The binder covers a surface of a DUF4325 domain-containing protein from the Bacteroidota/Chlorobiota group where several loops meet the neighbouring helices. The loops present a hydrophobic patch of valine, alanine and tyrosine, and the helices add polar and charged side chains, several of them arginines. Every structure and binding outcome described here comes from prediction, not experiment.

Target sequence: MNNTIINLEEYRTPSAKVFSGRPRGKEVREKSGIDELENKFDKIEIIIPDDIYAINPSFLEEFLLNIVTKLKEDDFYKRIKFTTHGEYEIEEDLHEAVSRILKKYNALA

Starting design, a 74-residue minibinder: GREELKKKVIKIDSPDVAKEIADVIKQLKEPDKKILEIALQMLKNADREDSNSPAEEYDKLIAEVEQLLAEVNQ

Structure prediction before any mutation:
């Protein structure tokens, strides 16, 4: 199995409790190299810091924009996994972000 | 209550970040450090180009939240 890890702690402003904003999402996409890692690895595990309160859909939309448009919904969820031991549950925000990306992509096609 | 406001603030997202944070601040009867810290981070990280509010509204709100946090930390 050819897997890799992106630890979001590396991209968090110290003590920040929220990942928010499209500019920040774009910055993390570029610094983490997620688009290149998707090309090289079968699965990417993204680690959410335990004490995060939220990762908002606009951040996720920009962070995941390229891999979601490339992989589409089913392959994205099969290959990309978010992991946390904290209380925040990403599923709703993640589904919203993926839905926004795919709706925008399809409307422009 | 304050717990409902916390749940509301963590869901605030573009394009109405400034407007919705301003509403949350108005609804706070007493300063809440956790809510204000989240609000500050969201204002600073917001996409001002994808916003229904002008850039000076963001600067105004950031200053207001920073002042409220300074008072809470005394």
């Amino acid at each position: 199995m050819n897997n890799t890890i992106i630890n979001l702690e590396e991209y968090r402003t110290p003590s920040a409790k929220v990942f928010s904003g499209r500019p920040r999402g774009k910055e993390v996409r570029e610094k983490s190299g997620i688009d290149e890692l998707e090309n090289k690895f079968d699965k990417i595990e993204i680690i959410i810091p335990d004490d995060i309160y939220a990762i908002n859909p606009s951040f996720l939309e920009e962070f995941l924009l390229n891999i979601v448009t490339k992989l589409k919904e089913d392959d994205f969820y099969k290959r990309i996994k978010f992991t946390t031991h904290g209380e925040y549950e990403i599923e709703e925000d993640l589904h919203e972000a993926v839905s926004r990306i795919l709706k925008k992509y399809n409307a422009l096609a | 209550g304050r717990e409902e406001l916390k749940k509301k603030v963590i869901k605030i997202d573009s394009p109405d970040v400034a407007k919705e944070i301003a509403d949350v601040i108005k609804q706070l009867k007493e300063p809440d450090k956790k809510i204000l810290e989240i609000a500050l981070q969201m204002l600073k990280n917001a996409d001002r180009e994808d916003s229904n509010s002008p850039a000076e509204e963001y600067d105004k709100l950031i200053a207001e939240v920073e002042q409220l946090l300074a008072e809470v930390n005394q």

From the binder's third helix, Lys34, Ile38, Gln41 and Met42 cover target Ala16, Val18 and Tyr53. In a binder loop, Asp13 hydrogen-bonds to target Asn56 and Ser58 and forms a salt bridge with target Arg100. Binder Lys11 pairs with target Glu92, Asp50 pairs with target Arg22, and Asp47 rests on target Pro23. Each variant is compared with its parent, the best design so far, which is initially the starting design. Residues belong to the binder unless assigned to the target.

## Variant 1

Alanine in place of Asp13, with histidine in place of Met42, is predicted to be strongly deleterious. Alanine cannot supply the aspartate's hydrogen bonds or salt bridge, and histidine is a more polar partner for target Val18. The variant cannot be placed reliably on the target, so these explanations are inferences from the parent.

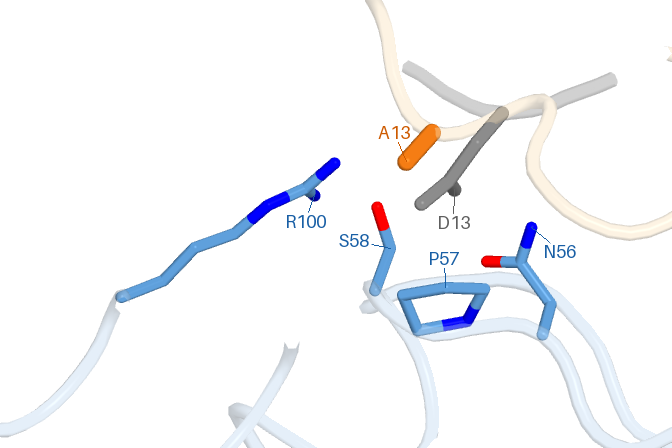
Alanine (orange) in place of Asp13 (gray), with target Asn56, Pro57, Ser58 and Arg100 in blue. The close-ups each come from a single predicted structure, whose polar contacts are dashed; the discussion ignores those that don't recur across predictions.

## Variant 2

Phenylalanine in place of Ile10 and tyrosine in place of Asp50 are together predicted to be deleterious. Ile10, in the first helix, only grazes target Tyr53 and Ala54. No dependable complex emerges, but the cost may lie in added bulk there or in losing the charge that pairs with target Arg22.

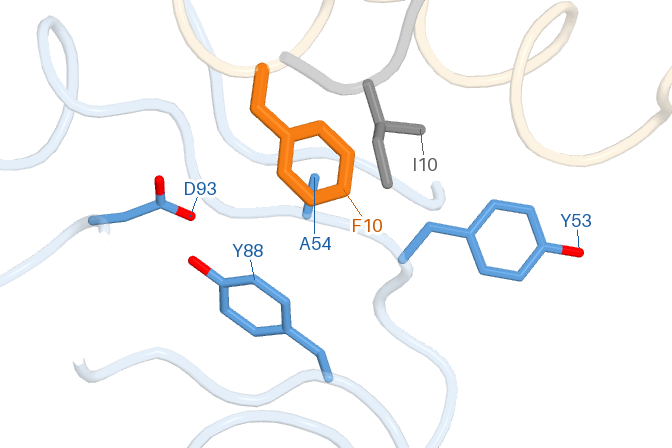
Phenylalanine in place of Ile10, with target Tyr53 and Ala54.

## Variant 3

Tyrosine in place of both Ile12 and Asp50 is predicted to be deleterious. Loop residue Ile12 has only marginal contact with target Asn56, and the new contacts are uncertain. The loss of Asp50, shared with the previous variant, is a possible common cause.

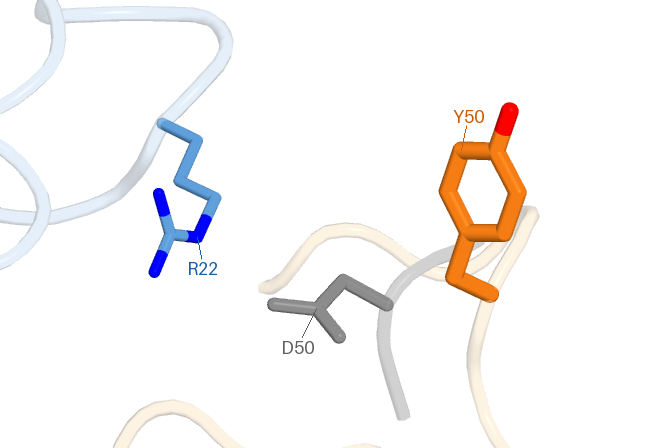
Tyrosine in place of Asp50, with target Arg22.

## Variant 4

The combination of leucine in place of Asn45 and tyrosine in place of Asp47 is predicted to be highly deleterious. Asn45 skims the target from Ser20 to Arg24, while Asp47 lies on target Pro23. Larger, less polar groups may suit this arginine-bearing edge poorly, although their placement is unresolved.

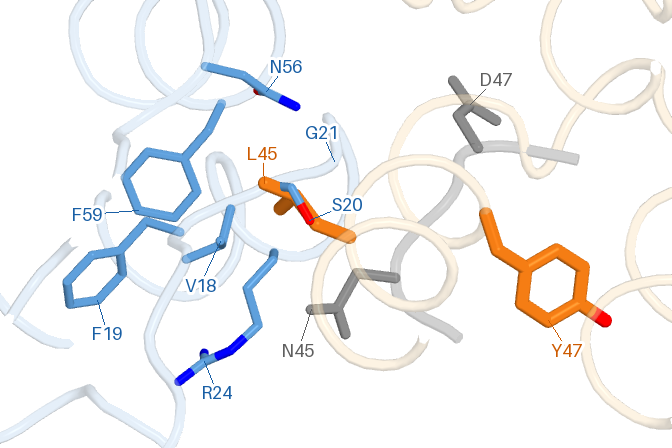
Leucine in place of Asn45 and tyrosine in place of Asp47, overlaid on the parent, with target Ser20, Gly21 and Arg24.

## Variant 5

Glutamate in place of Asp13, alongside tryptophan in place of Gln41, is predicted to be strongly deleterious. The binding mode becomes uncertain. Glutamate keeps the charge but may overreach target Asn56 and Ser58, and tryptophan is unlikely to reproduce the hydrogen bonds from Gln41 to the backbone of target Lys17 and Val18.

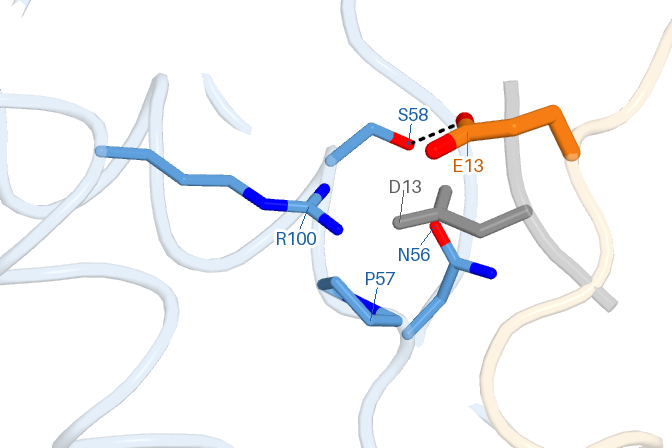
Glutamate in place of Asp13, with target Asn56, Ser58 and Arg100.

## Variant 6

Introducing arginine in place of Asp13 and phenylalanine in place of Ile38 is predicted to be severely deleterious. Arginine would bring a like charge toward target Arg100, and a rigid ring may not fit where Ile38 meets target Val18 and Tyr53. There is no trustworthy arrangement against which to check either idea.

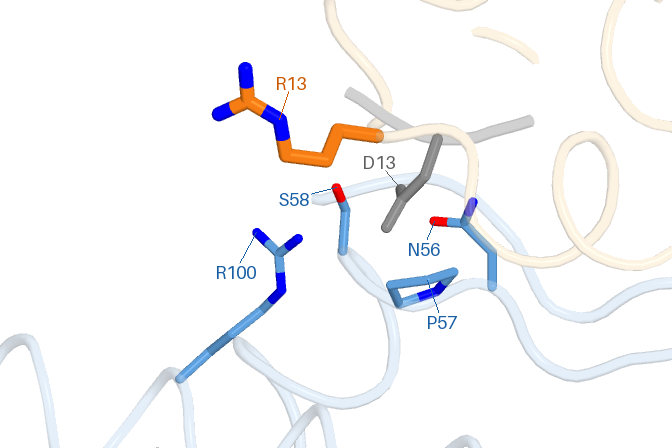
Arginine in place of Asp13, with target Asn56, Ser58 and Arg100.

## Variant 7

With lysine in place of Asp13 and glutamate in place of Asp47, the effect is predicted to be strongly deleterious. The complex is poorly defined. Charge reversal beside target Arg100 seems the likelier cause, but a longer acid at target Pro23 may contribute.

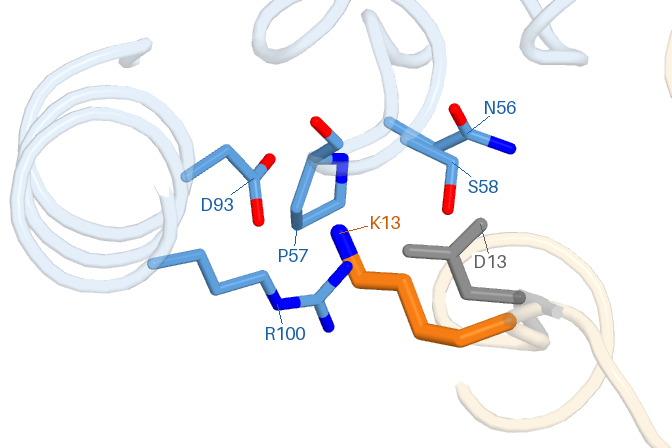
Lysine in place of Asp13, overlaid on the parent, with target Asn56, Ser58 and Arg100.

## Variant 8

Phenylalanine in place of Ile38, now with asparagine in place of Asp47, is predicted to be highly deleterious. Although Asp13 is intact, the binder finds no settled position. Crowding at target Val18 and Tyr53 is plausible, as is a cost from removing negative charge near the target's arginines.

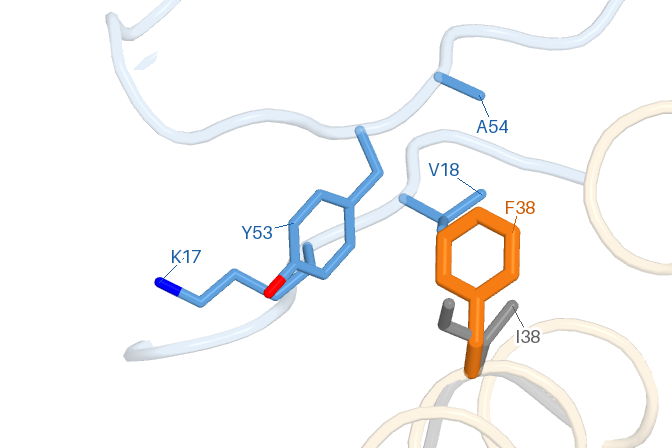
Phenylalanine in place of Ile38, overlaid on the parent, with target Val18 and Tyr53.

## Variant 9

Serine in place of Met42 and tryptophan in place of Asp47 are jointly predicted to be strongly deleterious. Serine is probably too short to cover target Val18, and tryptophan may be too large beside target Pro23. Neither can be located with confidence.

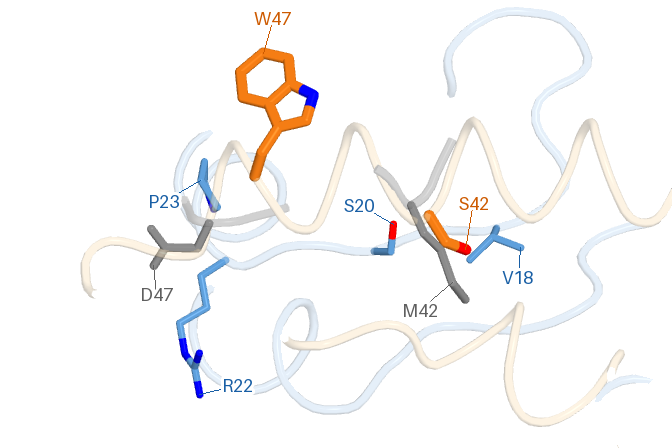
Serine in place of Met42 and tryptophan in place of Asp47, overlaid on the parent, with target Val18 and Pro23.

## Variant 10

Putting tyrosine in place of Lys11 and tryptophan in place of Asp13 is predicted to be severely deleterious. Uncharged rings cannot maintain the salt bridges to target Glu92 and Arg100, which may explain why no credible interface results.

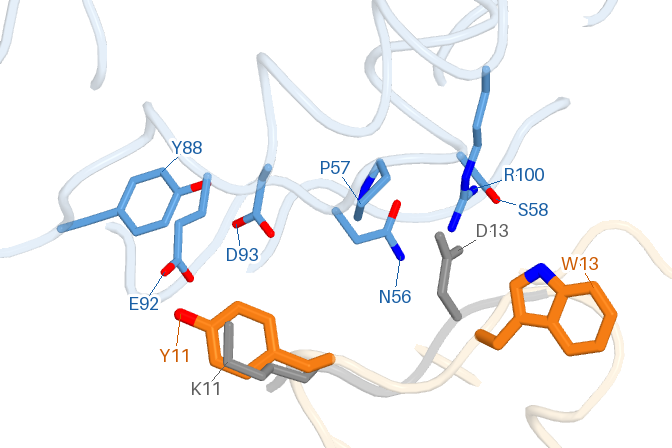
Tyrosine in place of Lys11 and tryptophan in place of Asp13, overlaid on the parent, with target Glu92 and Arg100.

## Variant 11

Asparagine in place of both Asp13 and Asp47 is predicted to be deleterious. The penalty is smaller than in earlier variants at position 13, perhaps because the amide retains aspartate's size and can still hydrogen-bond. It cannot form a salt bridge with target Arg100, however, and its contacts remain uncertain.

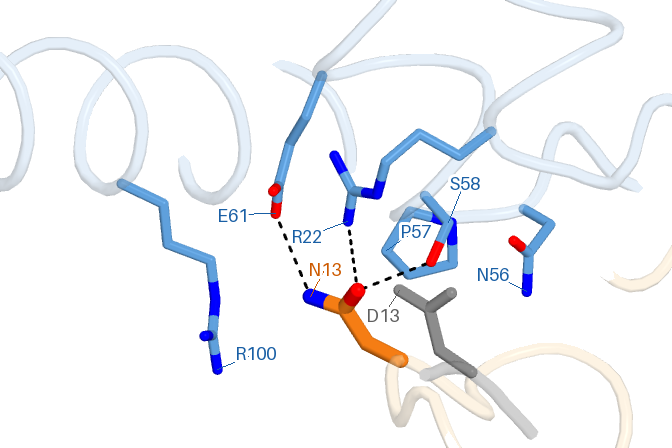
Asparagine in place of Asp13, with target Asn56, Ser58 and Arg100.

## Variant 12

Tryptophan in place of both Ile38 and Gln41 is predicted to be strongly deleterious. The original residues sit a helical turn apart, against the target loop carrying Val18. Two indole rings could hold the helix away from it, though no reliable geometry confirms this.

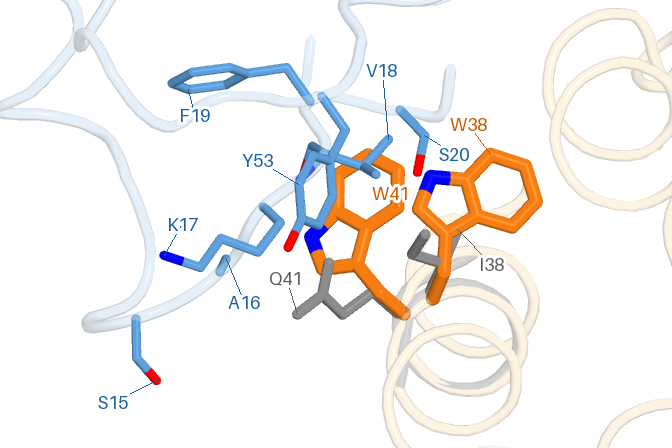
Tryptophan in place of Ile38 and Gln41, overlaid on the parent, with target Ala16, Val18 and Tyr53.

## Variant 13

Pairing glutamine in place of Ile10 with leucine in place of Ala46 is predicted to be deleterious. In the parent, Ile10 only brushes target Tyr53 and Ala54, as Ala46 does target Pro23. These faint contacts, and an ill-defined variant complex, leave the result unexplained.

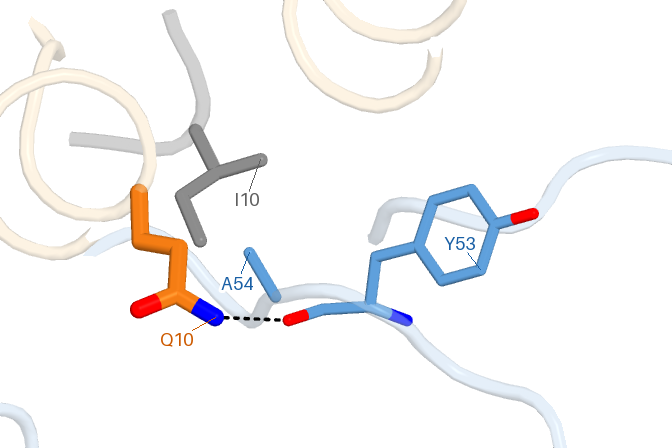
Glutamine in place of Ile10, with target Tyr53 and Ala54.

## Variant 14

Leucine in place of Lys6, with glutamate in place of Gln41, is predicted to be strongly beneficial. Lys6 has no persistent target contact, whereas leucine reaches from the first helix to target Tyr53. Glu41 trades the hydrogen bonds to the target backbone for one to target Thr13, and lies against target Ala16 and Val18. Elsewhere, Lys34 gains a hydrogen bond to target Tyr53, and Asp50 loses its salt bridge. Better burial of the tyrosine, the new polar anchor, or both may account for the gain. This variant becomes the parent.

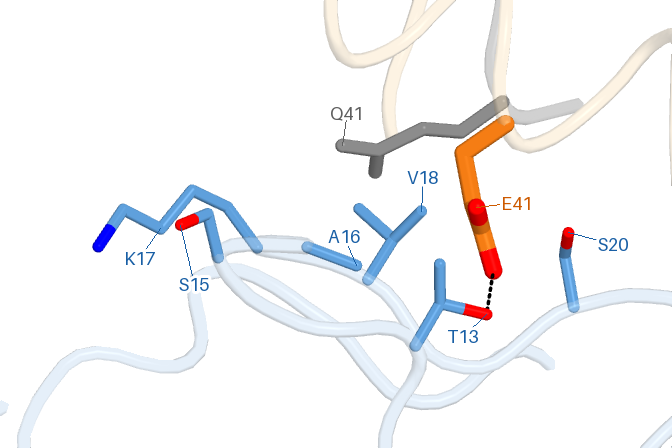
Glutamate in place of Gln41, with target Thr13, Ala16, Lys17 and Val18.

## Variant 15

Tyrosine in place of Asp13 and glutamine in place of Asn45 are together predicted to be highly deleterious. The tyrosine leans on target Pro57 and Arg100 and hydrogen-bonds to target Glu61, giving up the aspartate's polar network. Residue 45 moves from target Arg24 to a hydrogen bond with target Ser20. The binder's backbone picks up bonds to target Asn56 and Ser58, but Lys34 and Glu41 lose theirs to target Tyr53 and Thr13. The new contacts apparently fail to compensate.

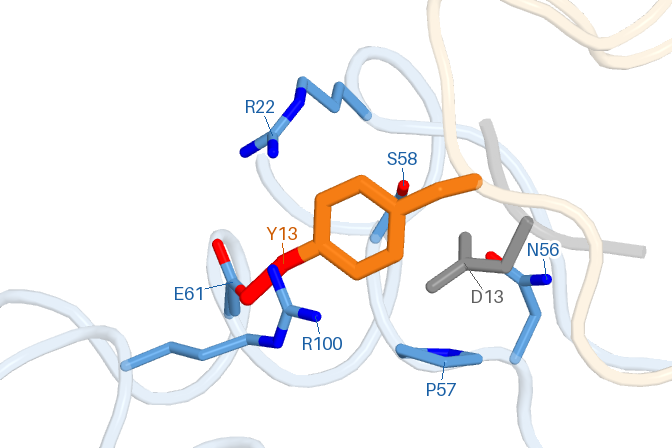
Tyrosine in place of Asp13, with target Pro57, Glu61 and Arg100.

## Variant 16

Combining tryptophan in place of Ile10 with glutamine in place of Met42 is predicted to be strongly deleterious. In this parent, Ile10 rests on target Tyr53 and Met42 on target Val18. The variant's placement is doubtful, but excess bulk and added polarity could each disturb this hydrophobic patch.

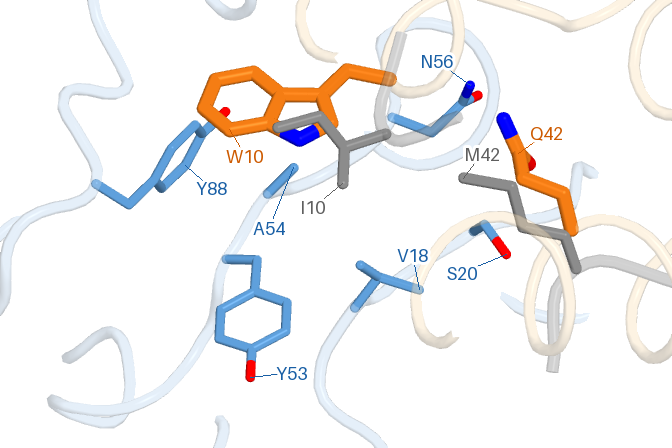
Tryptophan in place of Ile10 and glutamine in place of Met42, with target Val18 and Tyr53.

## Variant 17

Glutamate in place of Lys34, with arginine in place of Asp50, is predicted to be beneficial. Glu34 keeps the packing and hydrogen bond with target Tyr53. Arg50 lies against target Arg22, which the aspartate hardly reaches, despite the like charges of target Arg22 and Lys104. Ile10 gains contact with target Val18 and Ile38 with target Lys17, so closer packing may outweigh the repulsion. Both changes are carried forward.

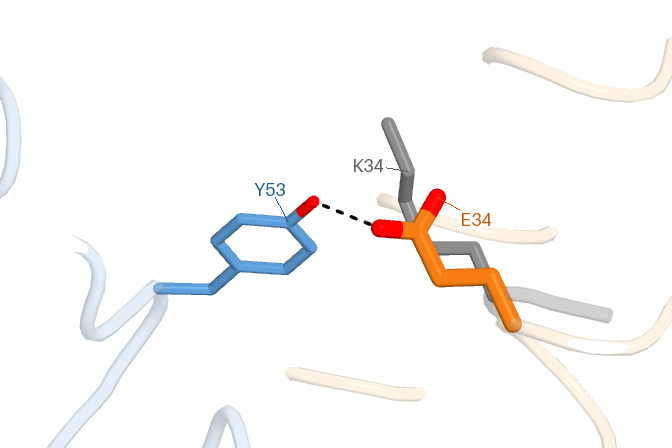
Glutamate in place of Lys34, with target Tyr53.

## Variant 18

With leucine in place of Ile10 and glycine in place of Ser14, the effect is predicted to be beneficial. Leucine stays on target Tyr53 but exchanges target Val18 for target Ala54. Glycine lightly touches target Ser58, where serine has no lasting contact. The altered branching may fit better, or glycine may relax the loop beside Asp13. Both changes pass into the parent.

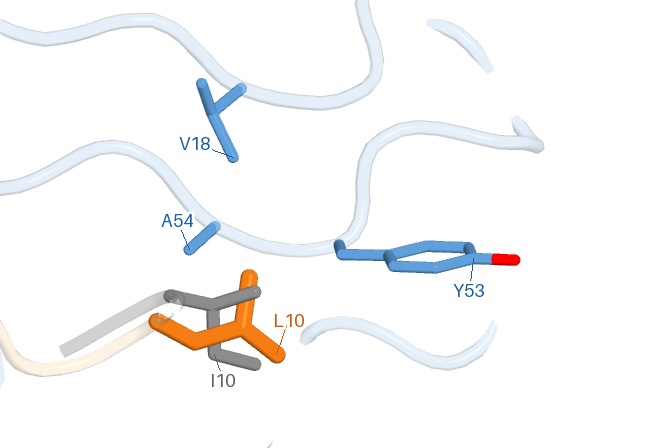
Leucine in place of Ile10, with target Val18, Tyr53 and Ala54.

## Variant 19

Proline in place of Asp47 and alanine in place of Arg50 are jointly predicted to be strongly deleterious. Proline still meets target Pro23, but neither position now packs against target Arg22, and Met42 loses its packing on target Val18. Uncovering the arginine or stiffening the binder's loop may be responsible. The parent is retained.

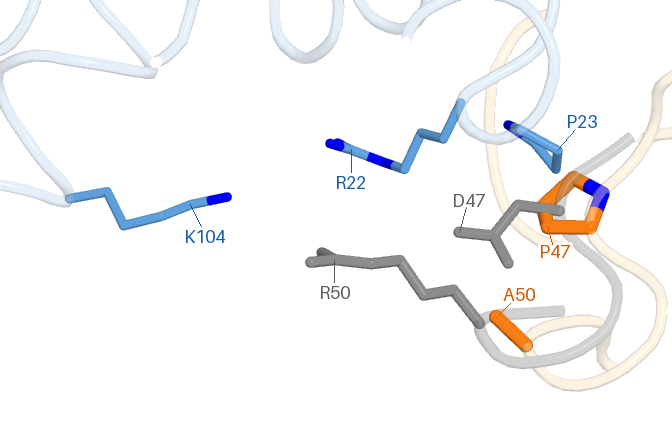
Proline in place of Asp47 and alanine in place of Arg50, with target Arg22, Pro23 and Lys104.

## The preferred interface

The best design is variant 18, whose accumulated changes (Leu6, Leu10, Gly14, Glu34, Glu41 and Arg50) are predicted to be strongly beneficial relative to the start.

Its sequence: GREELLKKVLKIDGPDVAKEIADVIKQLKEPDKEILEIALEMLKNADRERSNSPAEEYDKLIAEVEQLLAEVNQ

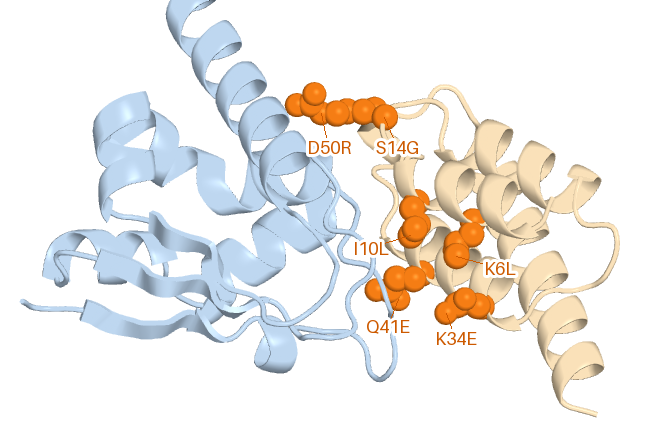
The whole final complex, with the target pale blue, the binder pale orange and side chains that differ from the start as orange spheres.

The predictions favor medium-sized, nonaromatic hydrophobic side chains over target Val18, Tyr53 and Ala54, supplied by Leu10, Ile38 and Met42, with Leu6 a possible contributor. Around this patch they favor hydrogen-bond acceptors, Glu34 for target Tyr53 and Glu41 for target Thr13. Position 13 is best served by aspartate, a short acid that engages target Ser58 and Arg100, and every variant replacing it fares worse. Asn45, Asp47 and Arg50 cover the target from Arg22 to Arg24, where packing appears to matter more than a salt bridge from position 50.

The same predictions argue against aromatic rings at positions 10, 13, 38, 41 and 47, polar replacements for Met42, and leaving target Arg22 uncovered. Because every change comes paired with another, these preferences for individual positions remain inferences.